# Reading a minibinder interface, change by change

The target is a BON domain-containing protein from an uncultured Caudovirales phage.

Target sequence: MLAKRYALINADGVVVNCIVGALTPQQEQMILAAENSINGATQILGVEADTAMWIGGSYTDGAFIAPPAPEPLPEPLPEVITEPEI

Starting minibinder: SNYNPRAWLVEIFEDDDLKKEFGGDYWFIRIRPLRESPNEPIPADATATIVVKSEEQAIEAVRKMAEAGNMDVTFRREGDDIVAILRKR

Predicted complex (target, then binder):
Amino acid sequence: MLAKRYALINADGVVVNCIVGALTPQQEQMILAAENSINGATQILGVEADTAMWIGGSYTDGAFIAPPAPEPLPEPLPEVITEPEI
Amino acid sequence: SNYNPRAWLVEIFEDDDLKKEFGGDYWFIRIRPLRESPNEPIPADATATIVVKSEEQAIEAVRKMAEAGNMDVTFRREGDDIVAILRKR
């Protein structure tokens, strides 16, 4: 599997963005700096392509945790996780 | 791969399939390395797509990336899209 995913995580452990694809280490640093300026990201973490993660969720102790109760209206950075399907 | 190019091609765009995938009216930044020699293959895993809220946020993100990498950036509008080249000084 060549595709990767990356989580951008802020100081509170919240996943503020995700990236699909692969990055060189130089790209990782450049993107982290940009995301820090825009949304406060302090960490960029590469994971396997099939790793579940959620914008608005958390990253704690090496695991991604889905966000709690849904926000009814979208925020500027969207939550990737929609309401549970029927 | 140990691919470390001195230049990056960056596209800023909208895409209906990606908007569906991410569940919102987002803009996207696609980044890939520029080839340093005619025969050098670009690794399939060297391309990434970044989600942003707007065209303005995308442009700001690309400028911040260039600053972080000590790179020069040039932007040009290509139809409805913006293309940027980031190149090491």
């Amino acid at each position: 599997m060549l595709a990767k995913r990356y989580a951008l995580i802020n100081a509170d452990g919240v996943v503020v963005n995700c990236i699909v694809g692969a990055l060189t280490p130089q790209q990782e640093q450049m993107i982290l700096a940009a995301e820090n300026s825009i949304n406060g990201a302090t960490q960029i973490l590469g994971v396997e392509a099939d790793t579940a993660m959620w914008i608005g969720g958390s990253y704690t102790d090496g695991a991604f945790i889905a966000p709690p109760a849904p926000e009814p209206l979208p925020e500027p950075l969207p939550e990737v996780i929609t309401e549970p399907e029927i | 791969s140990n691919y470390n190019p001195r230049a990056w091609l960056v596209e800023i765009f909208e895409d209906d399939d990606l908007k569906k995938e991410f569940g919102g009216d987002y803009w996207f930044i696609r980044i890939r390395p520029l080839r340093e020699s005619p025969n050098e293959p670009i690794p399939a895993d060297a391309t990434a797509t970044i989600v942003v809220k707007s065209e303005e946020q995308a442009i700001e993100a690309v400028r911040k990336m260039a600053e972080a990498g000590n790179m020069d950036v040039t932007f040009r509008r290509e139809g409805d899209d913006i293309v940027a080249i980031l190149r090491k000084r």

Every structure here is predicted, and every binding outcome is computed from those structures rather than measured.

## Candidate 1

Problem: Would you kindly tell me whether the binder with D45E, A48Q and E60I holds the target more tightly or more loosely than the starting design?

Solution: Far more loosely, by prediction. In the starting binder, Ala48 rests against target Leu23, Glu60 lies against target Ile38, and Asp45 grazes target Ala22. The candidate cannot be placed reliably on the target. Glutamine may be too large for the alanine's space, but the three effects cannot be separated. We keep the starting design.

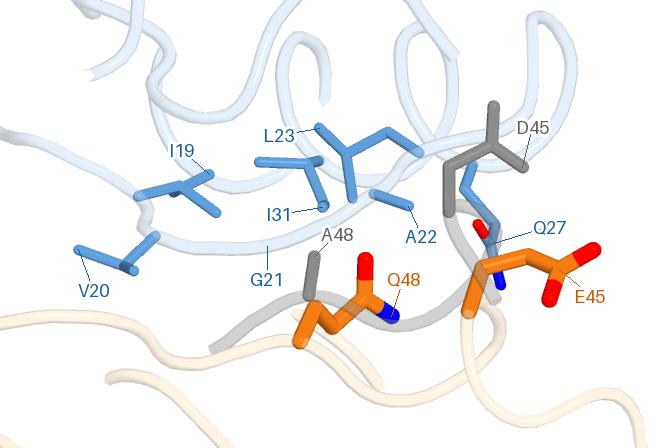
A48Q and D45E beside target Ile19 through Leu23, with old side chains in gray, new ones in orange and target residues in blue. These views use one predicted model apiece and draw its polar contacts as dashes; the text goes by what most predictions agree on, which may be fewer bonds.

## Candidate 2

Problem: Should Y3L, K53E and K64L together be considered a gain of binding?

Solution: No, predicted binding is about the same. On the binder's second helix, Leu64 keeps the lysine's contacts with target Ala34 and Ser37 and adds Ile38, suggesting that a hydrocarbon surface serves here with or without a charge. In the binder's loops, Leu3 loses the tyrosine's faint touch on target Thr24, and position 53 has no lasting contact either way. The starting design stays.

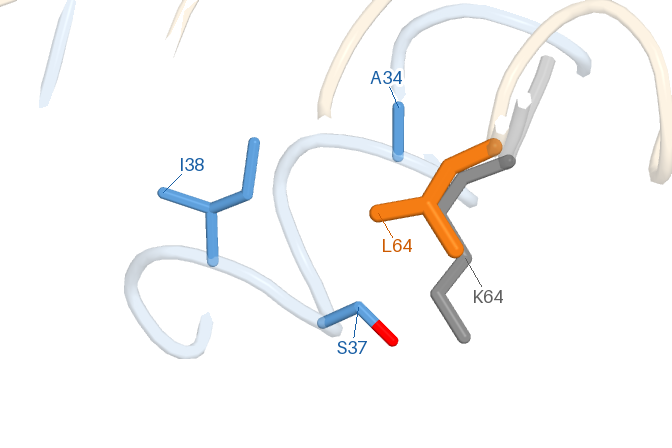
K64L with target Ala34, Ser37 and Ile38.

## Candidate 3

Problem: Do I50L, Q57D and A68V disrupt association with the target?

Solution: Yes, predicted association weakens, and no dependable arrangement of the complex emerges. All three original side chains meet hydrophobic target residues: Ile50 touches Ile19 and Ile31, Gln57 touches Ile38, and Ala68 touches Met30. Altered branching, a new charge or extra bulk could each spoil that fit. None is carried forward.

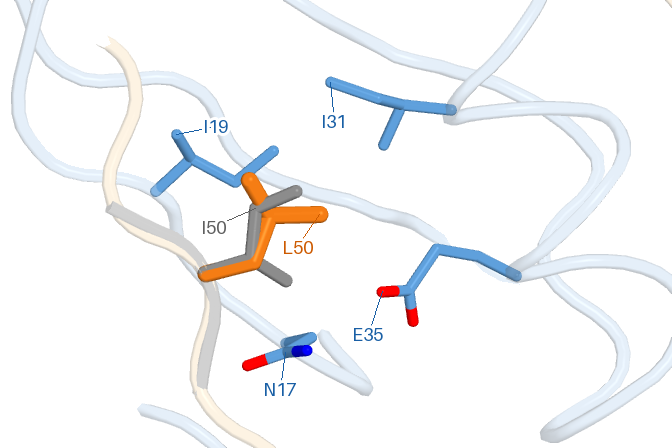
I50L laid onto the earlier design's pose, with target Asn17, Ile19, Ile31 and Glu35.

## Candidate 4

Problem: G23R with T47E: good idea or bad idea for binding?

Solution: Good idea; predicted affinity rises. Binder Glu47 keeps the threonine's main-chain hydrogen bond to target Ala22, while binder position 23 makes no steady contact as glycine or arginine. Elsewhere, binder Tyr3 settles against target Thr24, and binder Trp8 reaches target Met30. Contacts at the changed loop positions do not explain the gain. Both changes enter the best design so far.

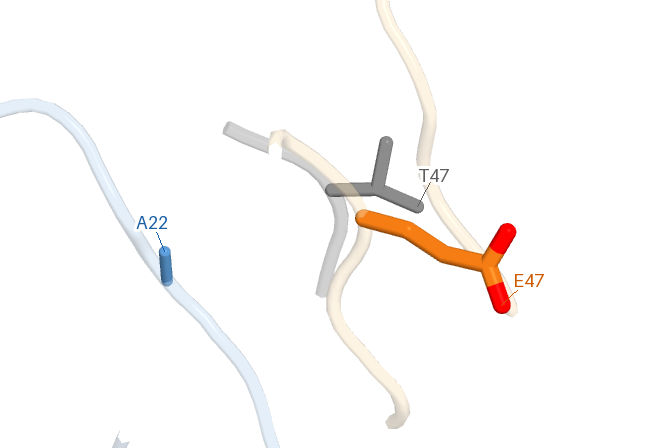
T47E beside target Ala22.

## Candidate 5

Problem: Classify the effect of P5A on affinity: enhancing, neutral or detrimental?

Solution: Detrimental, in the prediction. Neither proline nor alanine holds the target from this binder loop, yet the contacts of binder Tyr3 with target Thr24 and binder Trp8 with target Met30 disappear. Proline restricts the backbone, so in this particular sequence it may help position its neighbours. The change is set aside.

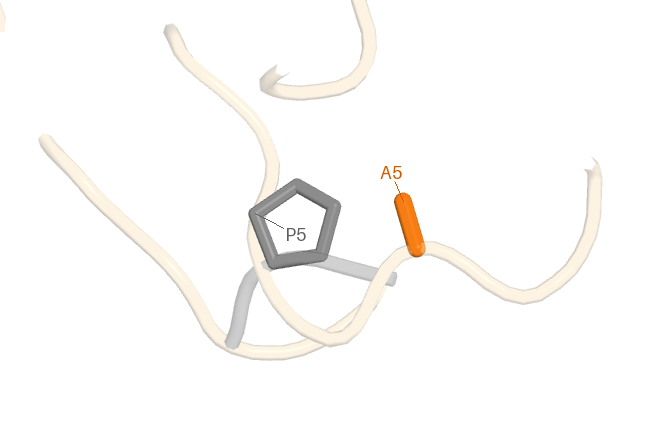
P5A, with the old binder laid onto the new pose and no target residue near enough to draw.

## Candidate 6

Problem: Could you tell me whether P5A, T49D and M71F together bind more tightly or more loosely than the best design so far?

Solution: More tightly, as modelled. The backbone of binder Ala5 now hydrogen-bonds to target Gln26, which binder Asn4 also touches. Binder Asp49 preserves the main-chain bond to target Val20, and Phe71 takes over from methionine against target Met30, while binder Gln57 leaves target Ile38.

P5A alone is unfavourable, so one or both companions probably supply the gain or alter how the loop sits. All three are carried forward.

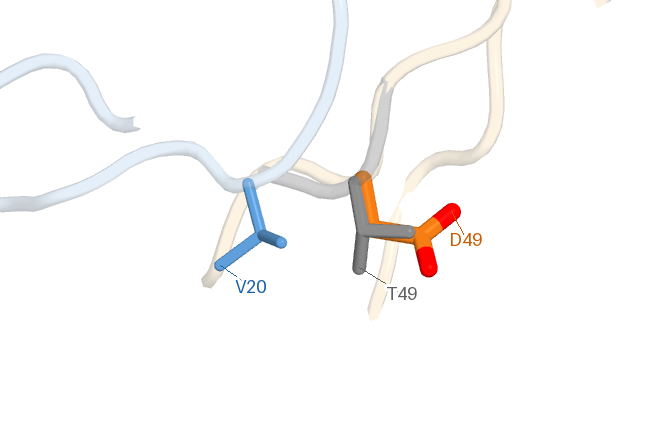
T49D beside target Val20.

## Candidate 7

Problem: Should I50T count as a gain-of-binding change?

Solution: No, it is predicted to lose binding. On the binder's third strand, Ile50 lies against target Ile19 and Ile31. Threonine keeps the first contact, loses the second, and hydrogen-bonds to target Asn17 and the backbone of Cys18. Those bonds apparently do not repay the lost hydrophobic packing, perhaps because polar groups must give up water to form them. Ile50 stays.

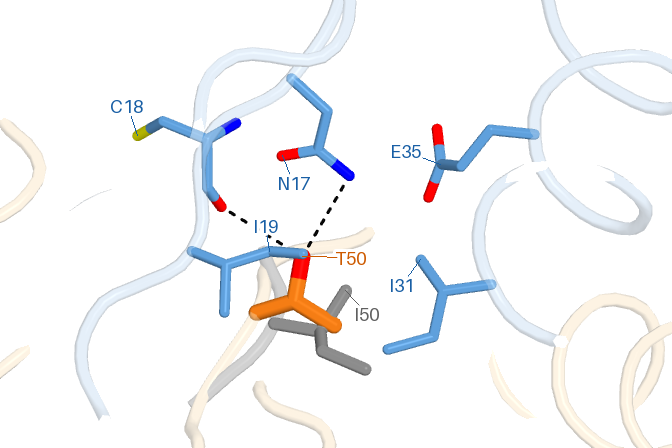
I50T with target Asn17, Cys18, Ile19, Ile31 and Glu35.

## Candidate 8

Problem: Does D49I disrupt the binder's association with the target?

Solution: Yes, severely, according to the prediction. Binder Asp49 pairs with target Val20 backbone to backbone, and with isoleucine there is no trustworthy placement of the binder. Isoleucine has the same backbone groups, so that bond alone cannot explain the loss. The position may prefer a polar side chain, and we retain aspartate.

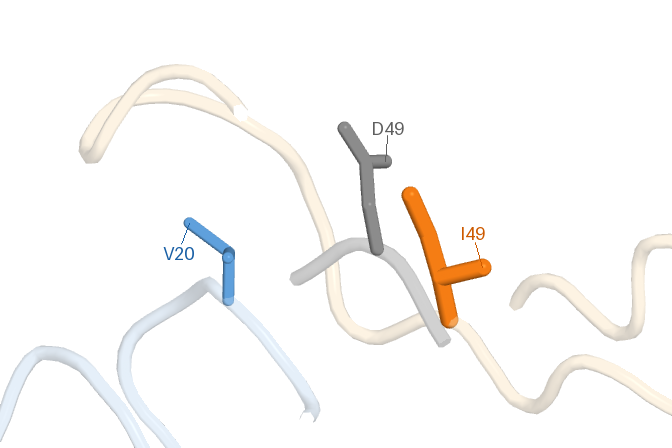
D49I next to target Val20.

## Candidate 9

Problem: How about E47D, A48Q and F71L: good idea or bad?

Solution: Bad idea; predicted binding drops steeply, and the binder's position becomes uncertain. Beforehand, its Glu47 bonds to the backbone of target Ala22, Ala48 nestles against target Gly21 and Leu23, and Phe71 covers target Met30. A48Q has now appeared in two large losses, which casts suspicion on it without isolating it. All three changes are dropped.

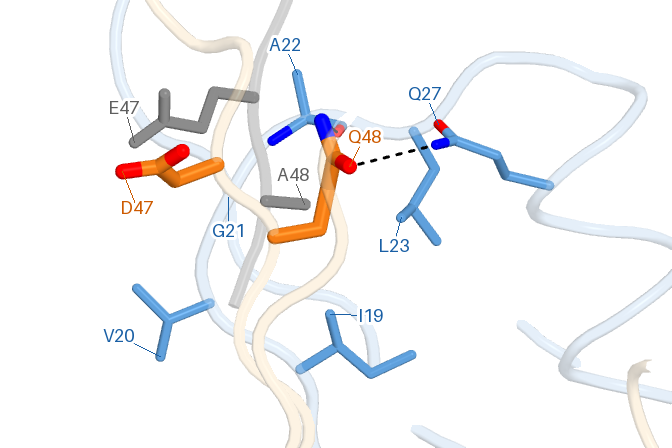
A48Q and E47D with target Ile19 through Leu23 and Gln27.

## Candidate 10

Problem: Is W8T enhancing, neutral or detrimental for affinity?

Solution: Strongly detrimental, as computed. Trp8, on the binder's first strand, spans target Gln27 and Met30, whereas threonine makes no lasting contact. The binder shifts, losing its hold on target Gln26 and the salt bridge from its Glu21 to target Arg5. New contacts, from binder Trp27 to target Met30 and from binder Val52 and Gln57 to target Ile38, do not compensate. A large side chain here seems to set the binder's orientation, so threonine is not adopted.

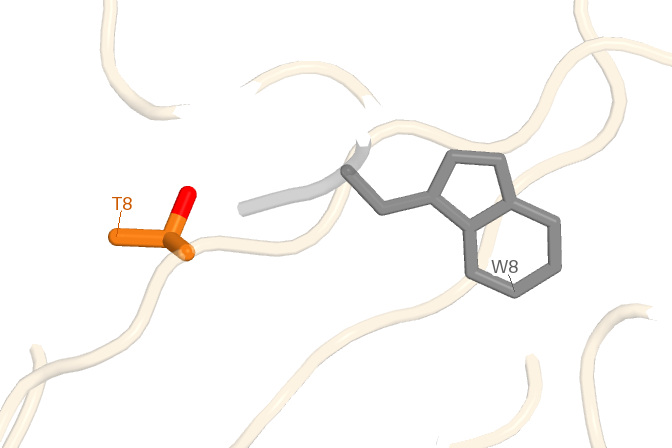
W8T, with the old binder overlaid on the new pose and no target residue within drawing range.

## Candidate 11

Problem: Would you please say whether I31A makes the binder hold more tightly or more loosely?

Solution: Much more loosely, the prediction says. The binder's own Ile31, on its second strand, presses against target Gln27, which alanine hardly reaches. Binder Trp8 also loses target Met30, although binder Met65 picks it up and binder Tyr26 meets target Ile55. The isoleucine's bulk may both fill the interface and support nearby side chains. It stays.

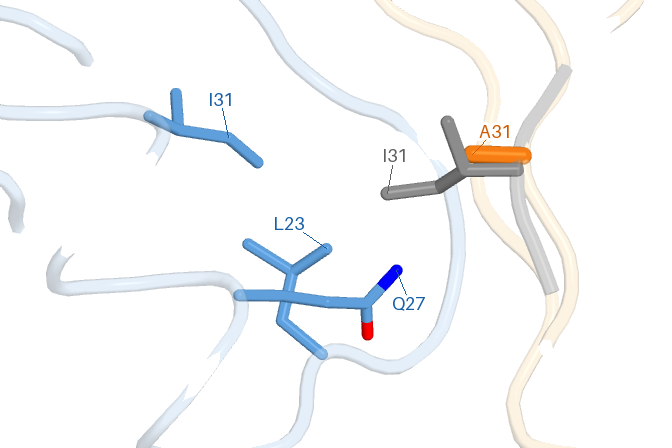
Binder change I31A with target Leu23, Gln27 and Ile31.

## Candidate 12

Problem: Is E21L a gain-of-binding change?

Solution: No, it brings a large predicted loss. Glu21, on the binder's first helix, forms a salt bridge with target Arg5; uncharged leucine cannot, and finds no other steady partner. The binder moves, its Asn4 and Ala5 leaving target Gln26 and its Trp8 leaving target Gln27. Its Trp27 and Val52 engage instead, much as with W8T. The charge pair plausibly anchors the orientation, and we keep it.

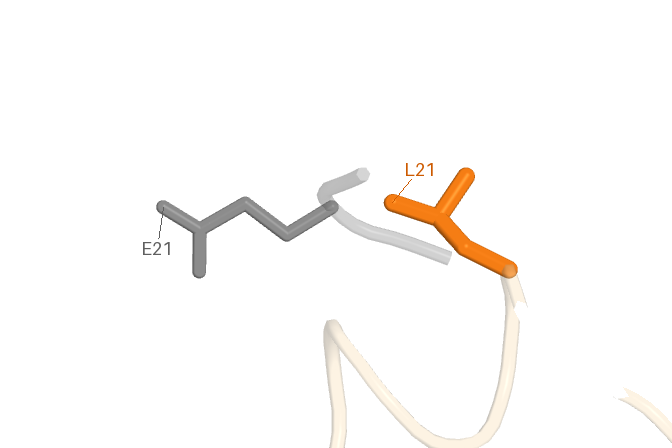
E21L, with the old binder superimposed on the new pose and no target residue close enough to show.

## Candidate 13

Problem: Does K20R disrupt association?

Solution: No, modelled association is essentially unaffected. Although it neighbours Glu21 on the binder's helix, position 20 makes no steady target contact as lysine or arginine, and both carry a positive charge. Binder Trp8 adds a contact with target Gln26 without evident benefit. Lys20 remains.

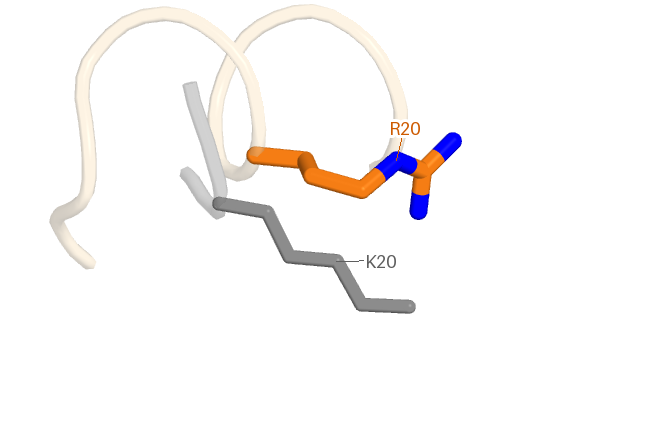
K20R, with no target residue near enough to draw.

## Candidate 14

Problem: Now D49F: good idea or bad idea for binding?

Solution: Bad idea; expected binding falls. Binder Phe49 makes the same main-chain bond to target Val20 as aspartate, so the contacts offer no explanation. With isoleucine and phenylalanine both losing ground, a preference for a small polar or acidic residue is a reasonable inference. Asp49 stays.

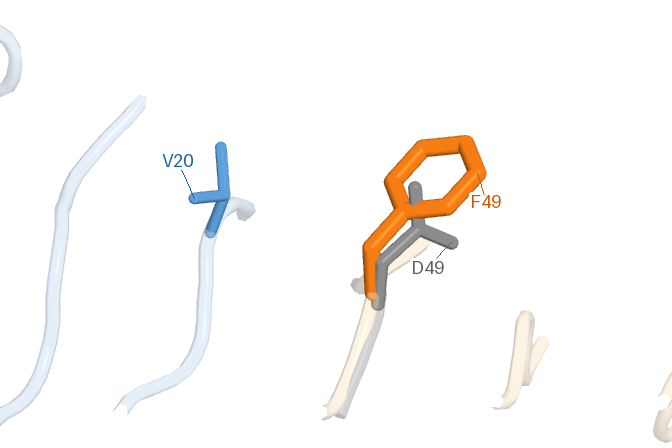
D49F alongside target Val20.

## Candidate 15

Problem: How would you classify W8F: enhancing, neutral or detrimental?

Solution: Enhancing, by prediction. Binder Phe8 keeps the tryptophan's contacts with target Gln27 and Met30 and adds Gln26. Elsewhere, binder Pro43 meets target Thr24, the backbone of binder Ala46 hydrogen-bonds to target Gln27, and binder Met65 reaches target Met30. Recall the loss with threonine: this site seems to want an aromatic ring, and the smaller ring may let its surroundings close in. Phe8 joins the best design so far.

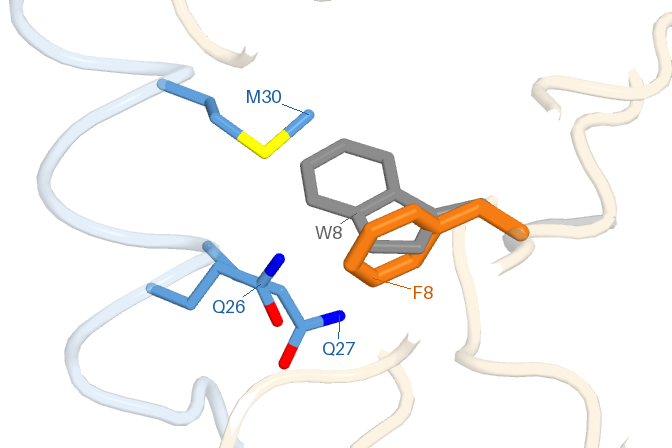
W8F with target Gln26, Gln27 and Met30, the old binder laid onto the new pose.

## Candidate 16

Problem: May I ask whether the L86Y candidate binds more tightly or more loosely than the best design so far?

Solution: Neither; it is predicted to bind about as well. Leu86, on the binder's fifth strand, only brushes target Met30, while tyrosine rests against it. Binder Phe8, Met65 and Phe71 already surround that methionine, so another partner may have little to add. We keep leucine.

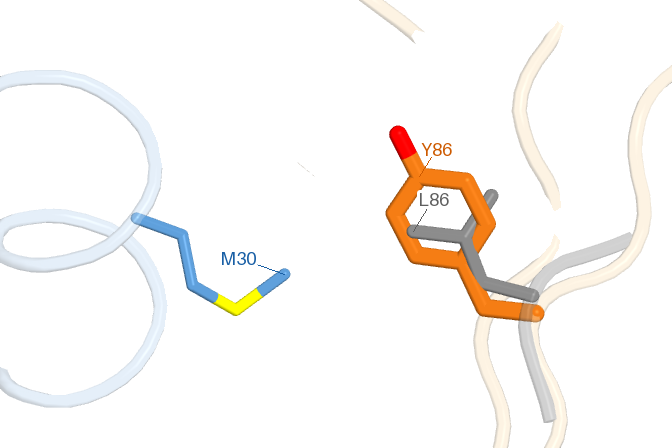
L86Y beside target Met30.

## Candidate 17

Problem: Should F8W with R23K be considered a gain of binding?

Solution: No, computed binding declines. Binder Trp8 touches target Gln26 and Gln27 but misses Met30, and the links from binder Pro43 to target Thr24 and binder Ala46 to target Gln27 vanish. Binder position 23 has no steady contact with either side chain. This largely reverses candidate 15, pointing to the larger ring, though R23K may contribute. Phe8 and Arg23 stay.

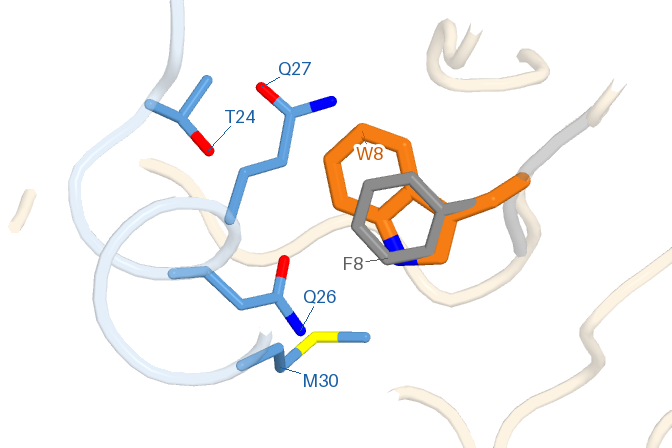
F8W with target Thr24, Gln26, Gln27 and Met30.

## Candidate 18

Problem: Does A48E disrupt association with the target?

Solution: Yes, predicted association suffers greatly. Binder Ala48 touches target Gly21 and Leu23; glutamate also reaches target Ile19 and Ala22 and hydrogen-bonds to Gln27. However, binder Phe22 comes away from target Cys18 and Val20, and binder Ala46 loses its bond to target Gln27, even as binder Met65 gains target Ala34.

A longer side chain can touch more and still fit worse. Crowding would account for this and both A48Q candidates, and burying a charge may add to the cost. Ala48 stays.

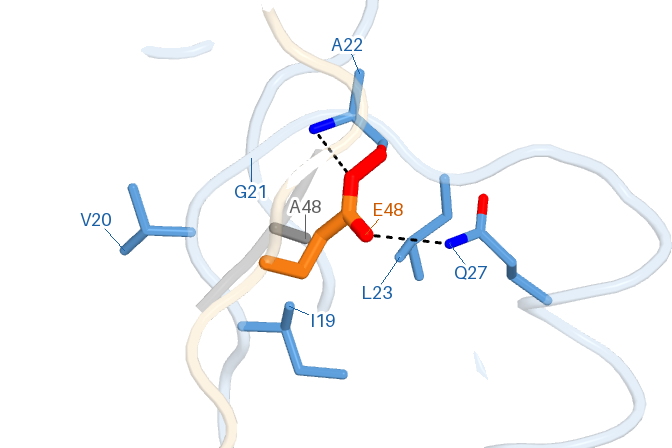
A48E among target Ile19 through Leu23 and Gln27.

## Candidate 19

Problem: And V52A: good idea or bad idea?

Solution: Good idea; modelled affinity rises. Neither valine nor alanine makes a steady target contact from this spot on the binder's third strand. Its neighbour Val51, however, gains a main-chain hydrogen bond with target Cys18 and a contact with target Ile55. Trimming the side chain may let the two strands pair more fully. The change is kept.

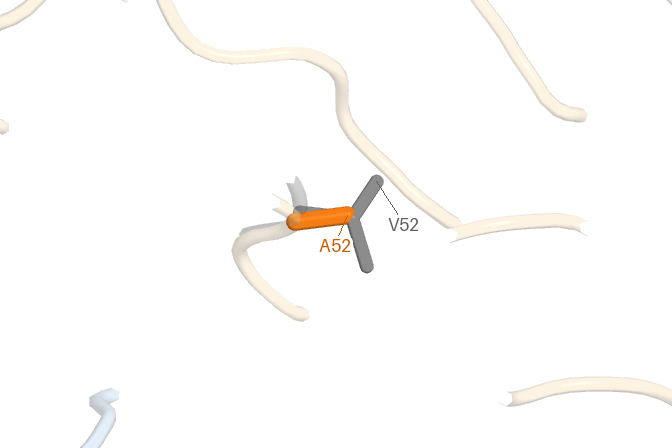
V52A, with no target residue close enough to appear.

## What this target wants

The best design overall is candidate 19, which carries P5A, W8F, G23R, T47E, T49D, V52A and M71F. Its interface is modelled with confidence, and its predicted binding is far better than the starting design's.

Final sequence: SNYNARAFLVEIFEDDDLKKEFRGDYWFIRIRPLRESPNEPIPADAEADIVAKSEEQAIEAVRKMAEAGNFDVTFRREGDDIVAILRKR

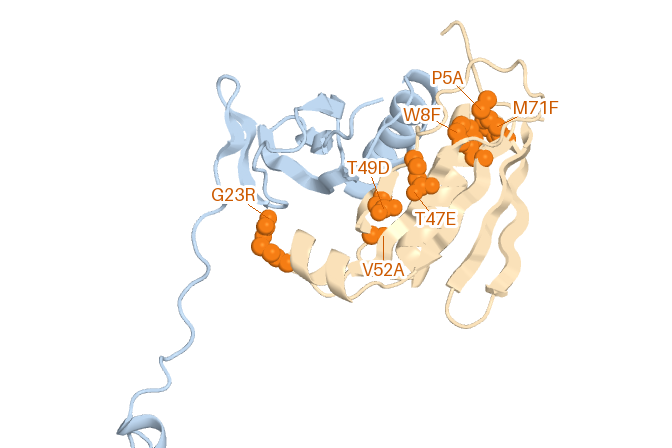
The whole final complex, with the target pale blue, the binder pale orange and side chains that differ from the start as orange spheres.

The predictions favor a binder whose residues 47 to 51 run along the target's strand, pairing with the backbone of target Ala22, Val20 and Cys18. Along this stretch they favor a small alanine at 48, aspartate over hydrophobic residues at 49, and isoleucine at 50 against target Ile19 and Ile31, followed by alanine rather than valine at 52.

Against the target's helix, they favor mostly hydrophobic packing. Binder Phe8, Met65 and Phe71 gather around target Met30, binder Ile31 keeps its bulk, and the long side chain of binder Lys64 lies across target Ala34, Ser37 and Ile38. Binder Asn4 and Ala5 engage target Gln26. From the binder's first helix, acidic Glu21 pairs with target Arg5, and Phe22 covers target Cys18 and Val20.

The predictions argue against enlarging binder position 48, making 49 hydrophobic or 50 polar, cutting 8 or 31 down to a small residue, and removing the charge at 21. They also give little reason to chase extra contacts at the expense of packing that is already in place.